Reading the interface of a minibinder against an Acidovorax pilin

The target is a type IV pilin protein from Acidovorax, or possibly one domain of it. Its binding site is mostly helical, mixing small, hydrophobic and charged side chains, with nearby loops and a strand at the edges.

Target sequence: MAYPSYAEYIRRGHRAEARAGLLQAAQWLERAATATGTYPASGDFPTTLTKVPNDRYDIAYTPGAVPISTFTLKATRKGGQAGDKCGDYTLSHTGKRDNENLSGGATVADCWGK

Starting binder, 73 residues: SNDEDDEIELYRAVLRFFMKVAEAAEKSGNEEARRELEKLFEEFLENEDDLDVKELAKYYRKAREIYRKLRRS

Predicted complex (target, then binder):
Amino acid sequence: MAYPSYAEYIRRGHRAEARAGLLQAAQWLERAATATGTYPASGDFPTTLTKVPNDRYDIAYTPGAVPISTFTLKATRKGGQAGDKCGDYTLSHTGKRDNENLSGGATVADCWGK
Amino acid sequence: SNDEDDEIELYRAVLRFFMKVAEAAEKSGNEEARRELEKLFEEFLENEDDLDVKELAKYYRKAREIYRKLRRS
Repeated sequence: MAYPSYAEYIRRGHRAEARAGLLQAAQWLERAATATGTYPASGDFPTTLTKVPNDRYDIAYTPGAVPISTFTLKATRKGGQAGDKCGDYTLSHTGKRDNENLSGGATVADCWGK
Repeated sequence: SNDEDDEIELYRAVLRFFMKVAEAAEKSGNEEARRELEKLFEEFLENEDDLDVKELAKYYRKAREIYRKLRRS
């Protein structure tokens, strides 16, 4: 049985897994754009980058219109993380860090640890 | 760059290890080791944007020492 402090501690760990997955995906996209001059189409995004360890989030890539010069990456919570107060994490082509579906008074700043 | 990718991959590996140690600590009953891990992991998460390779290796070594304590109890 998880202790209450361990439950919140574990949720913070899964949040970090989501953030790190988003940052890794964003780095891949920047390298792809450097190689080809544009961000890739949605079908070219590697499926390995959609996975977050421990399966508490899925990452989706949403490119902008052609010629693709923008994107949003979103880590959507699932499973045991589905009720987490930090909701879903997003990261854009500008490096903007944000959250969707925040609850319980949570703020973007706290959820990104700044 | 390859250096930035390497650092993110190392960060993810260290984080995976912290999550493994946290699960072991939850199951162990070793209260001292559990509190030690909580403090260390909080520091790790709070500094996630600032950790270079040397700092990441340091956190891994410290987490590994805690894991050894959990395994011995």

The binder meets the site with its first and second helices. All structures here are computed, and every verdict on binding is a prediction drawn from a modelled interface, not a measurement. Each variant puts one mutation into the template, the best binder so far, and is compared with it. Mutated positions always belong to the binder.

Variant 1. How would Y to M at position 11 change predicted engagement with the target? Result: It weakens predicted engagement. Both side chains reach from the first helix to target A20, and the variant adds contacts from binder A22 and E38 to target Y6. The contacts do not explain the loss, though a broad ring may cover the small alanine better than a flexible chain.

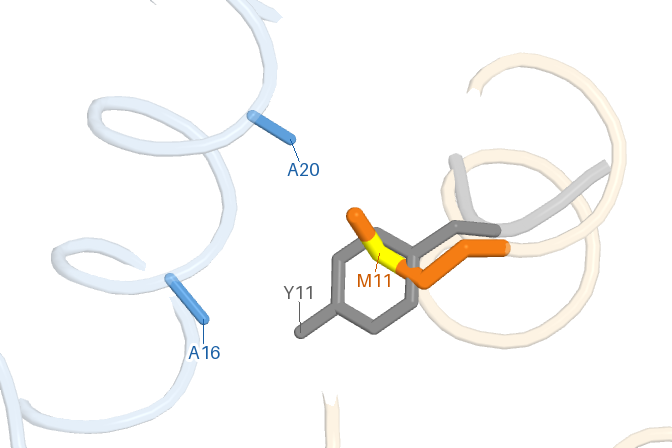
Y to M at position 11 beside target A16 and A20, with the old side chain gray, the new one orange and target residues blue. These views use one predicted model apiece and draw its polar contacts as dashes; the text goes by what most predictions agree on, which may be fewer bonds.

Variant 2. In which direction does M to L at position 19 shift predicted affinity? Result: Downward; affinity likely drops. On the first helix, methionine lies across target I10, G13 and H14. Leucine keeps G13 and H14 but loses I10, suggesting that reach matters here. A new salt bridge from binder R12 to target E17 does not make up the difference.

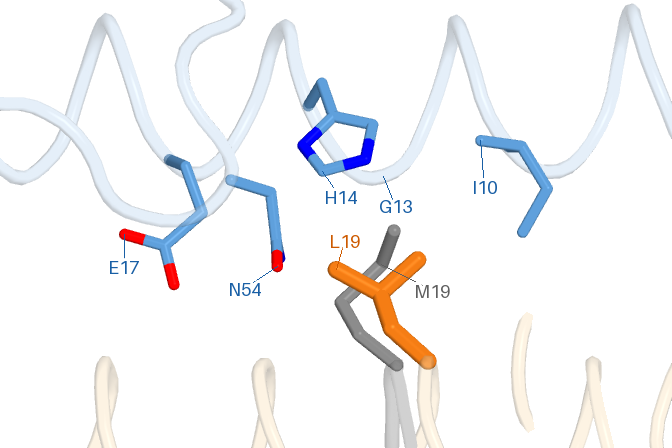
M to L at position 19, with target I10, G13, H14, E17 and N54.

Variant 3. In the model, does I to L at position 8 tighten or loosen the complex? Result: It tightens the modelled complex. Isoleucine on the first helix touches target L23, Q24 and Q27. Leucine trades Q27 for A20, while binder D5 gains a hydrogen bond to target Q27. Branching farther from the backbone probably suits both the helix and this largely nonpolar patch. This variant becomes the template.

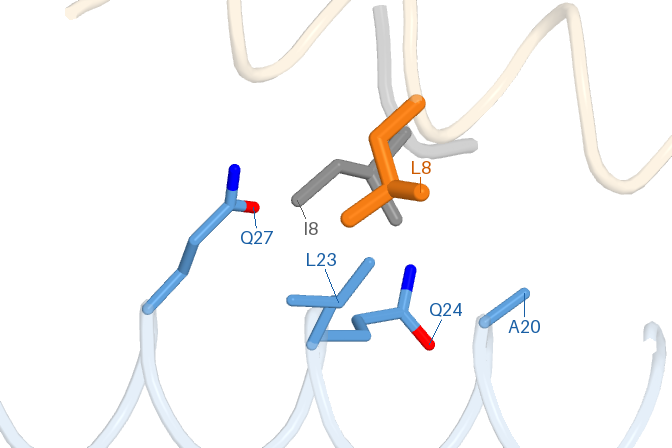
I to L at position 8, with target A20, L23, Q24 and Q27.

Variant 4. Does L to M at position 45 reduce the binder's predicted hold on the target? Result: Yes, the predicted hold is reduced. Leucine on the second helix rests against target R12, whereas methionine shifts to target A16. Binder E23 gains a salt bridge to target R56, but the one from binder E48 to target R19 disappears. Compact leucine may sit better along the arginine's hydrocarbon stem.

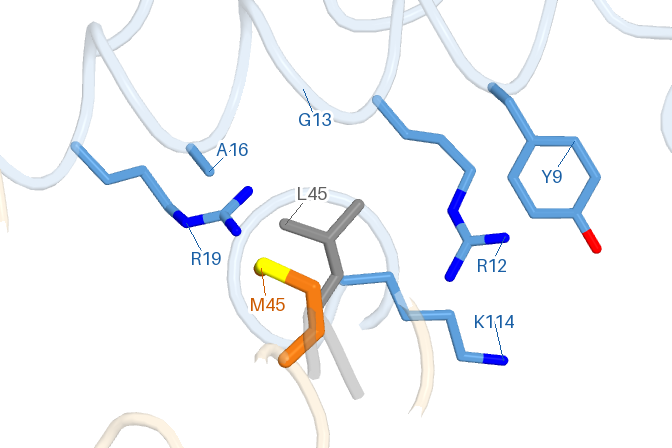
L to M at position 45, with target Y9, R12, G13, A16, R19 and K114.

Variant 5. Is modelled complex formation favoured or disfavoured by L to W at position 8? Result: Disfavoured, in the model. Tryptophan keeps leucine's contacts with target A20, L23 and Q24 and hydrogen bonds to target Q27, which binder D5 releases. Binder R12 and R16 lose their packing against target Q24 and P53, respectively. The large ring may nudge the first helix out of its best fit.

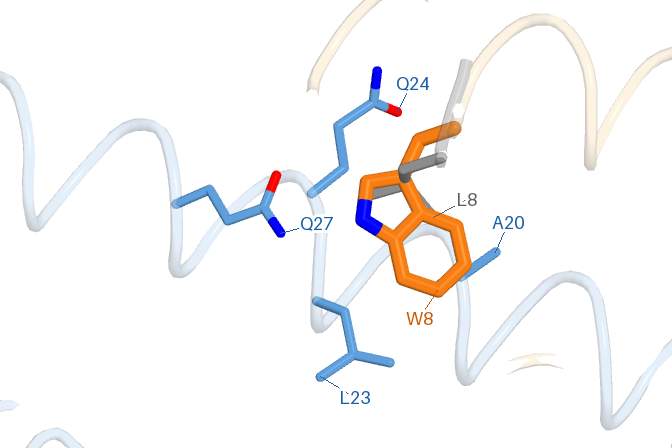
L to W at position 8, with target A20, L23, Q24 and Q27.

Variant 6. How would L to N at position 15 change predicted engagement? Result: It greatly weakens predicted engagement. Leucine on the first helix nestles against target A16 and E17, but the asparagine variant has no reliably modelled binding arrangement. A polar amide is probably a poor substitute for a hydrocarbon side chain in the middle of the interface.

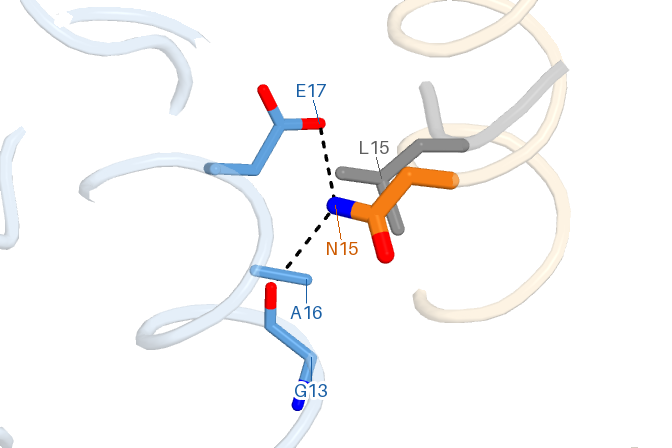
L to N at position 15, with target G13, A16 and E17.

Variant 7. Which way does R to H at position 12 move predicted affinity? Result: Sharply downward; affinity likely falls a long way. The binder's arginine, on the first helix, lies along target A20 and Q24 and hydrogen bonds to Q24. With histidine, the model cannot place the binder with confidence. A short, rigid ring may be unable to reproduce that combination of packing and bonding.

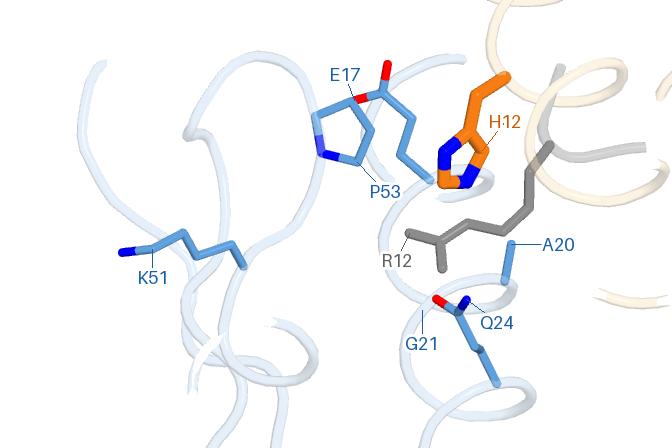
R to H at position 12, with target E17, A20, G21, Q24, K51 and P53.

Variant 8. Does F to I at position 41 tighten or loosen the modelled complex? Result: It loosens the modelled complex greatly. Phenylalanine on the second helix covers target Y9 and G13, while isoleucine yields no dependable bound structure. Glycine leaves a hollow beside the tyrosine, and a flat aromatic ring plausibly fills it better than a smaller, branched group.

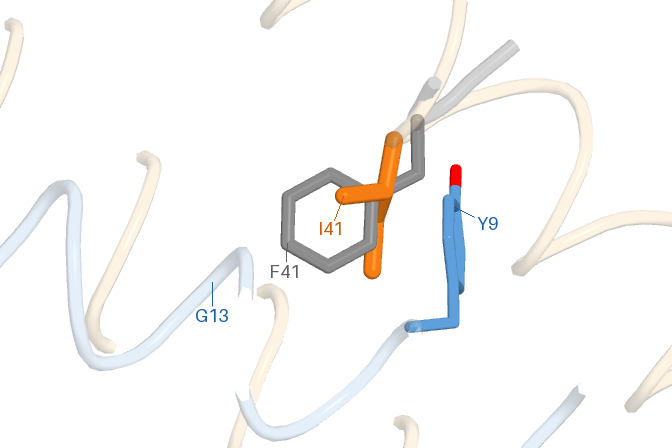
F to I at position 41, with target Y9 and G13.

Variant 9. Does R to Q at position 12 reduce the predicted hold on the target? Result: No, the predicted hold is about the same. Glutamine loses arginine's packing against target Q24 but keeps the hydrogen bond to it and the contact with target A20. A flexible polar side chain therefore seems sufficient, even without a positive charge. The template keeps arginine.

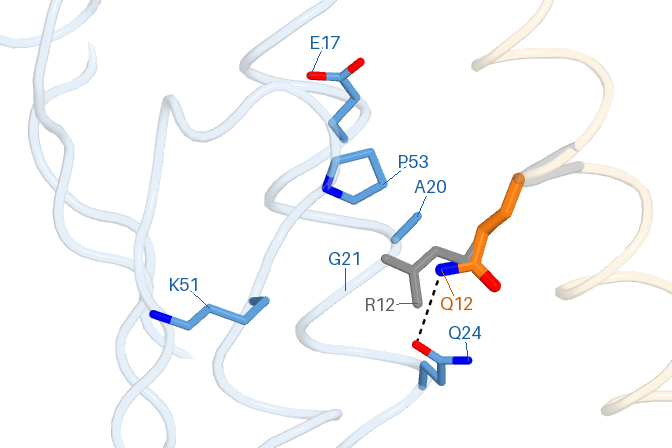
R to Q at position 12, with target E17, A20, G21, Q24, K51 and P53.

Variant 10. Does the model favour or disfavour complex formation after L to A at position 45? Result: Strongly disfavoured, by prediction. Alanine is too short to supply leucine's contact with target R12, and the binder's placement becomes uncertain. Together with the methionine variant, this suggests that the position needs hydrophobic bulk of a particular shape.

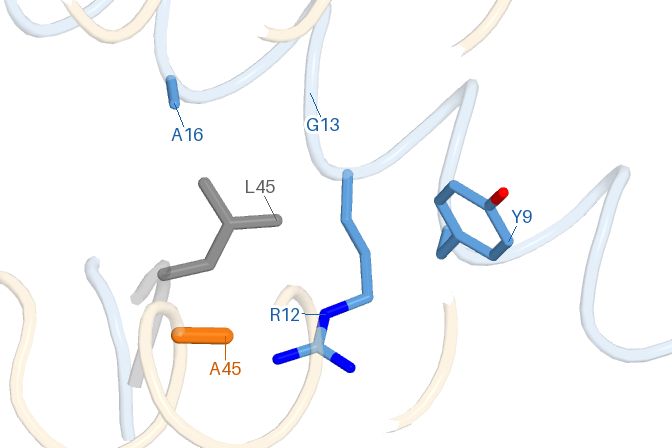
L to A at position 45, overlaid on the template's pose, with target Y9, R12, G13 and A16.

Variant 11. How would E to L at position 48 change predicted engagement? Result: It weakens predicted engagement. Glutamate on the second helix forms a salt bridge with target R19. Leucine touches target L23 instead, and binder D5 loses its hydrogen bond to target Q27. The new hydrophobic contact appears to be worth less than the charge pair it replaces.

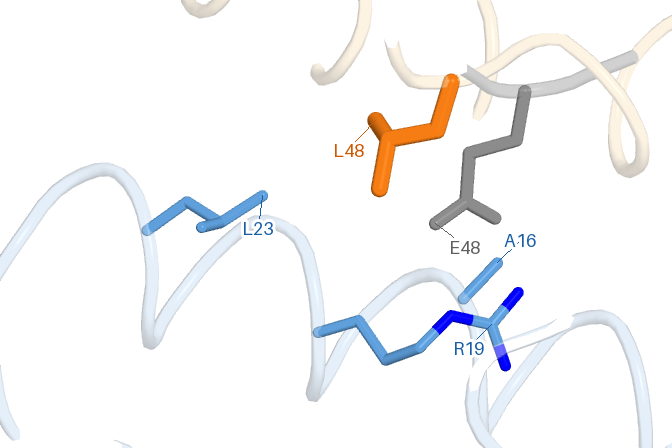
E to L at position 48, with target A16, R19 and L23.

Variant 12. In which direction does R to I at position 12 shift predicted affinity? Result: Downward; affinity likely drops. Isoleucine still meets target A20, but it loses contact with target Q24 and has no polar group to offer it. Since glutamine keeps that hydrogen bond and matches arginine, the bond is probably useful.

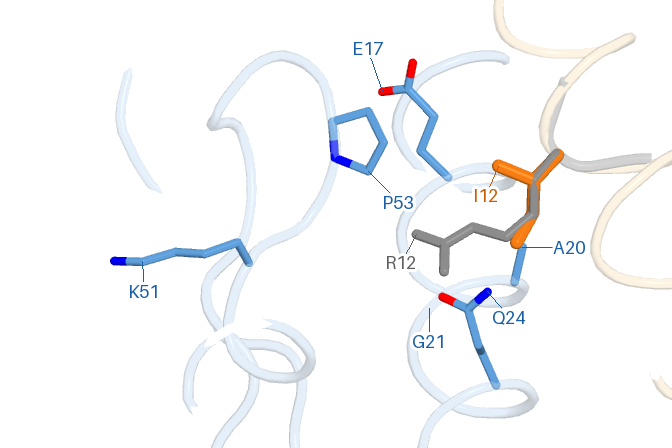
R to I at position 12, with target E17, A20, G21, Q24, K51 and P53.

Variant 13. In the model, does L to I at position 15 tighten or loosen the complex? Result: It loosens the modelled complex. Both isomers touch target A16 and E17. Binder E9 and F18 gain hydrogen bonds to target Q24 and Y9, respectively, while binder D5 loses its bond to target Q27. These contacts offer no clear explanation, but branching next to the backbone may fit less well here.

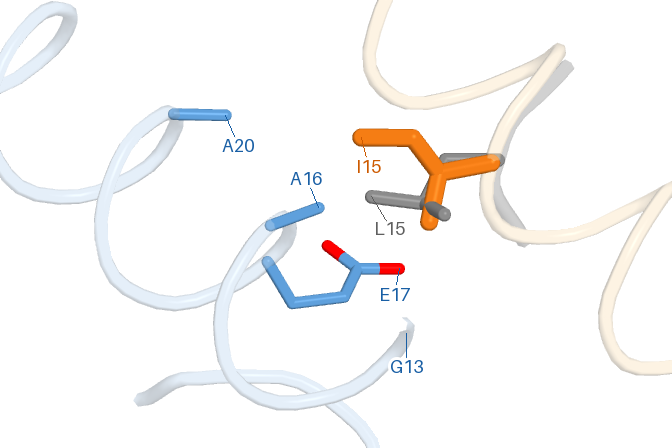
L to I at position 15, with target G13, A16, E17 and A20.

Variant 14. Does F to H at position 41 reduce the binder's predicted hold? Result: Yes, the predicted hold is greatly reduced. Histidine keeps a flat ring where phenylalanine meets target Y9 and G13, yet no trustworthy complex emerges. Histidine is smaller and more polar, so this result and the isoleucine one suggest a need for both ring shape and hydrophobicity.

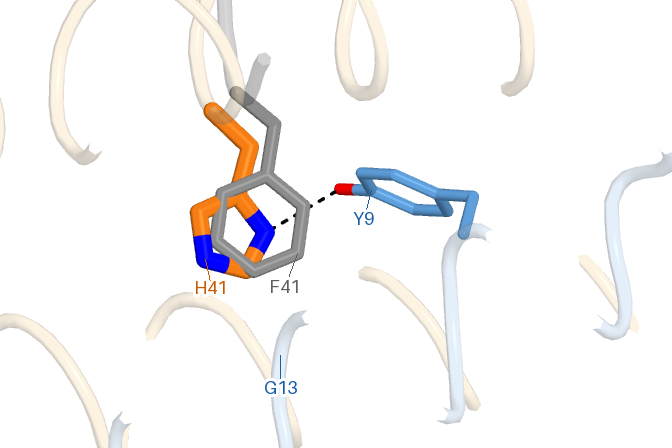
F to H at position 41, with target Y9 and G13.

Variant 15. Is modelled complex formation favoured or disfavoured by L to F at position 15? Result: Strongly disfavoured, in the model. With phenylalanine replacing the leucine against target A16 and E17, the binder finds no convincing position. The ring is hydrophobic, but probably too bulky where the helices approach so closely.

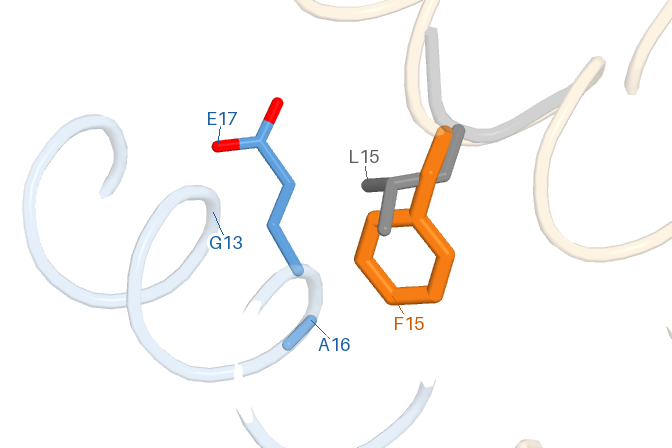
L to F at position 15, overlaid on the template's pose, with target G13, A16 and E17.

Variant 16. How would R to M at position 34 change predicted engagement? Result: It strengthens predicted engagement. Arginine on the second helix only grazes target Y9, whereas methionine settles against both Y6 and Y9. A flexible, uncharged chain probably suits these aromatic faces. Elsewhere, binder A22 reaches target Y6, binder F18 makes a backbone hydrogen bond with target Y9, and binder R12 pairs with target E17. Binder D5 loses its bond to target Q27, evidently a dispensable one. This variant becomes the template.

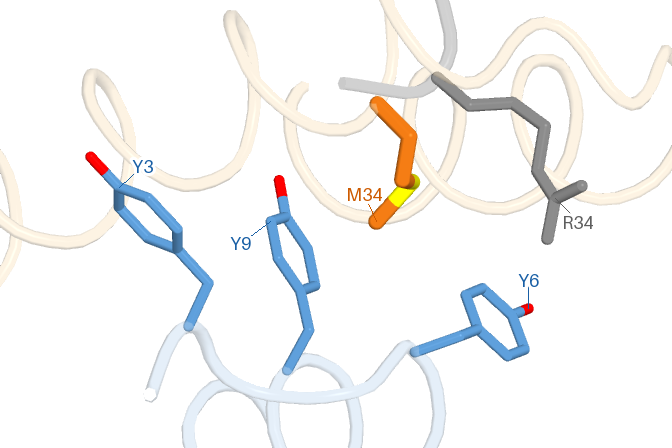
R to M at position 34, with target Y3, Y6 and Y9.

Variant 17. Which way does M to V at position 19 move predicted affinity? Result: Downward; affinity likely drops. In this template, methionine lies against target I10 and G13. Valine only brushes target Y9 and I10, and a new hydrogen bond from binder E38 to target S5 does not compensate. As with leucine, the shorter side chain seems to lack the reach.

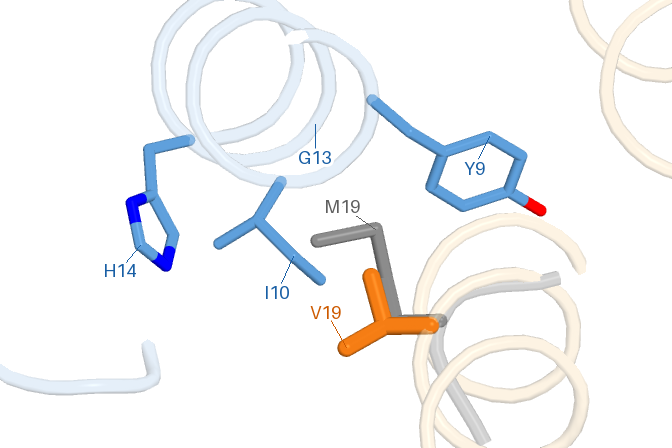
M to V at position 19, with target Y9, I10, G13 and H14.

Variant 18. Does L to H at position 15 tighten or loosen the modelled complex? Result: It loosens the modelled complex greatly. Histidine puts a polar ring where leucine meets target A16 and E17, and the model settles on no credible arrangement. It may combine the drawbacks of asparagine's polarity and phenylalanine's rigid shape.

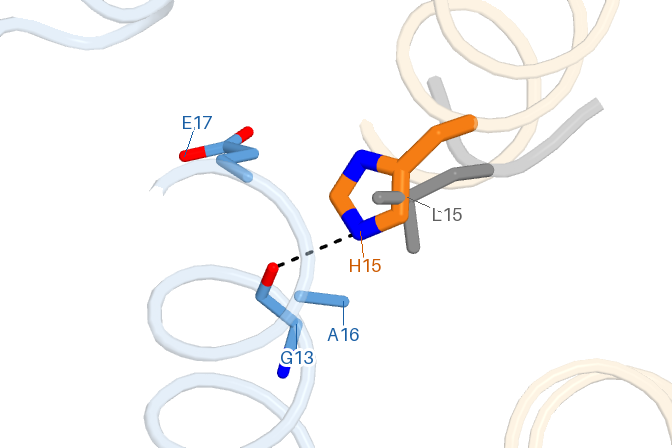
L to H at position 15, with target G13, A16 and E17.

The best design overall is variant 16, carrying I to L at position 8 and R to M at position 34. It is predicted to bind better than the starting binder, and its interface is modelled with confidence.

Final sequence: SNDEDDELELYRAVLRFFMKVAEAAEKSGNEEAMRELEKLFEEFLENEDDLDVKELAKYYRKAREIYRKLRRS

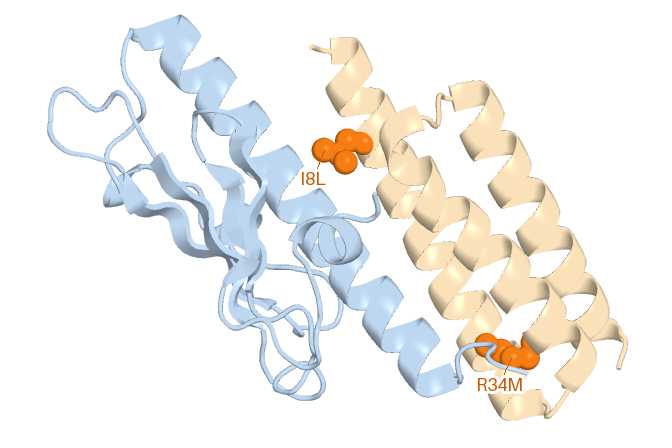
The whole final complex, with the target pale blue, the binder pale orange and the side chains that differ from the start as orange spheres.

For this target, the predictions favour closely fitted hydrophobic side chains along its helical face. Binder L15 against target A16 and E17, binder F41 over target Y9 and G13, and binder L45 against target R12 appear to carry the interface. Around them, the model prefers leucine at position 8, tyrosine at 11, a long methionine at 19 to reach target I10, and methionine at 34 against target Y6 and Y9.

Among polar contacts, the predictions favour arginine or glutamine at position 12 to hydrogen bond with target Q24, and glutamate at 48 facing target R19. The final model also pairs binder D5 with target R31 and binder D49 with target R97 and K114, though neither position is tested.

The predictions argue against polar or aromatic groups at 15, smaller replacements at 19, 41 and 45, tryptophan at 8, histidine or isoleucine at 12, and leucine at 48. Even swaps that look conservative, such as isoleucine at 15 or methionine at 45, lower predicted binding, so shape appears to matter alongside hydrophobicity.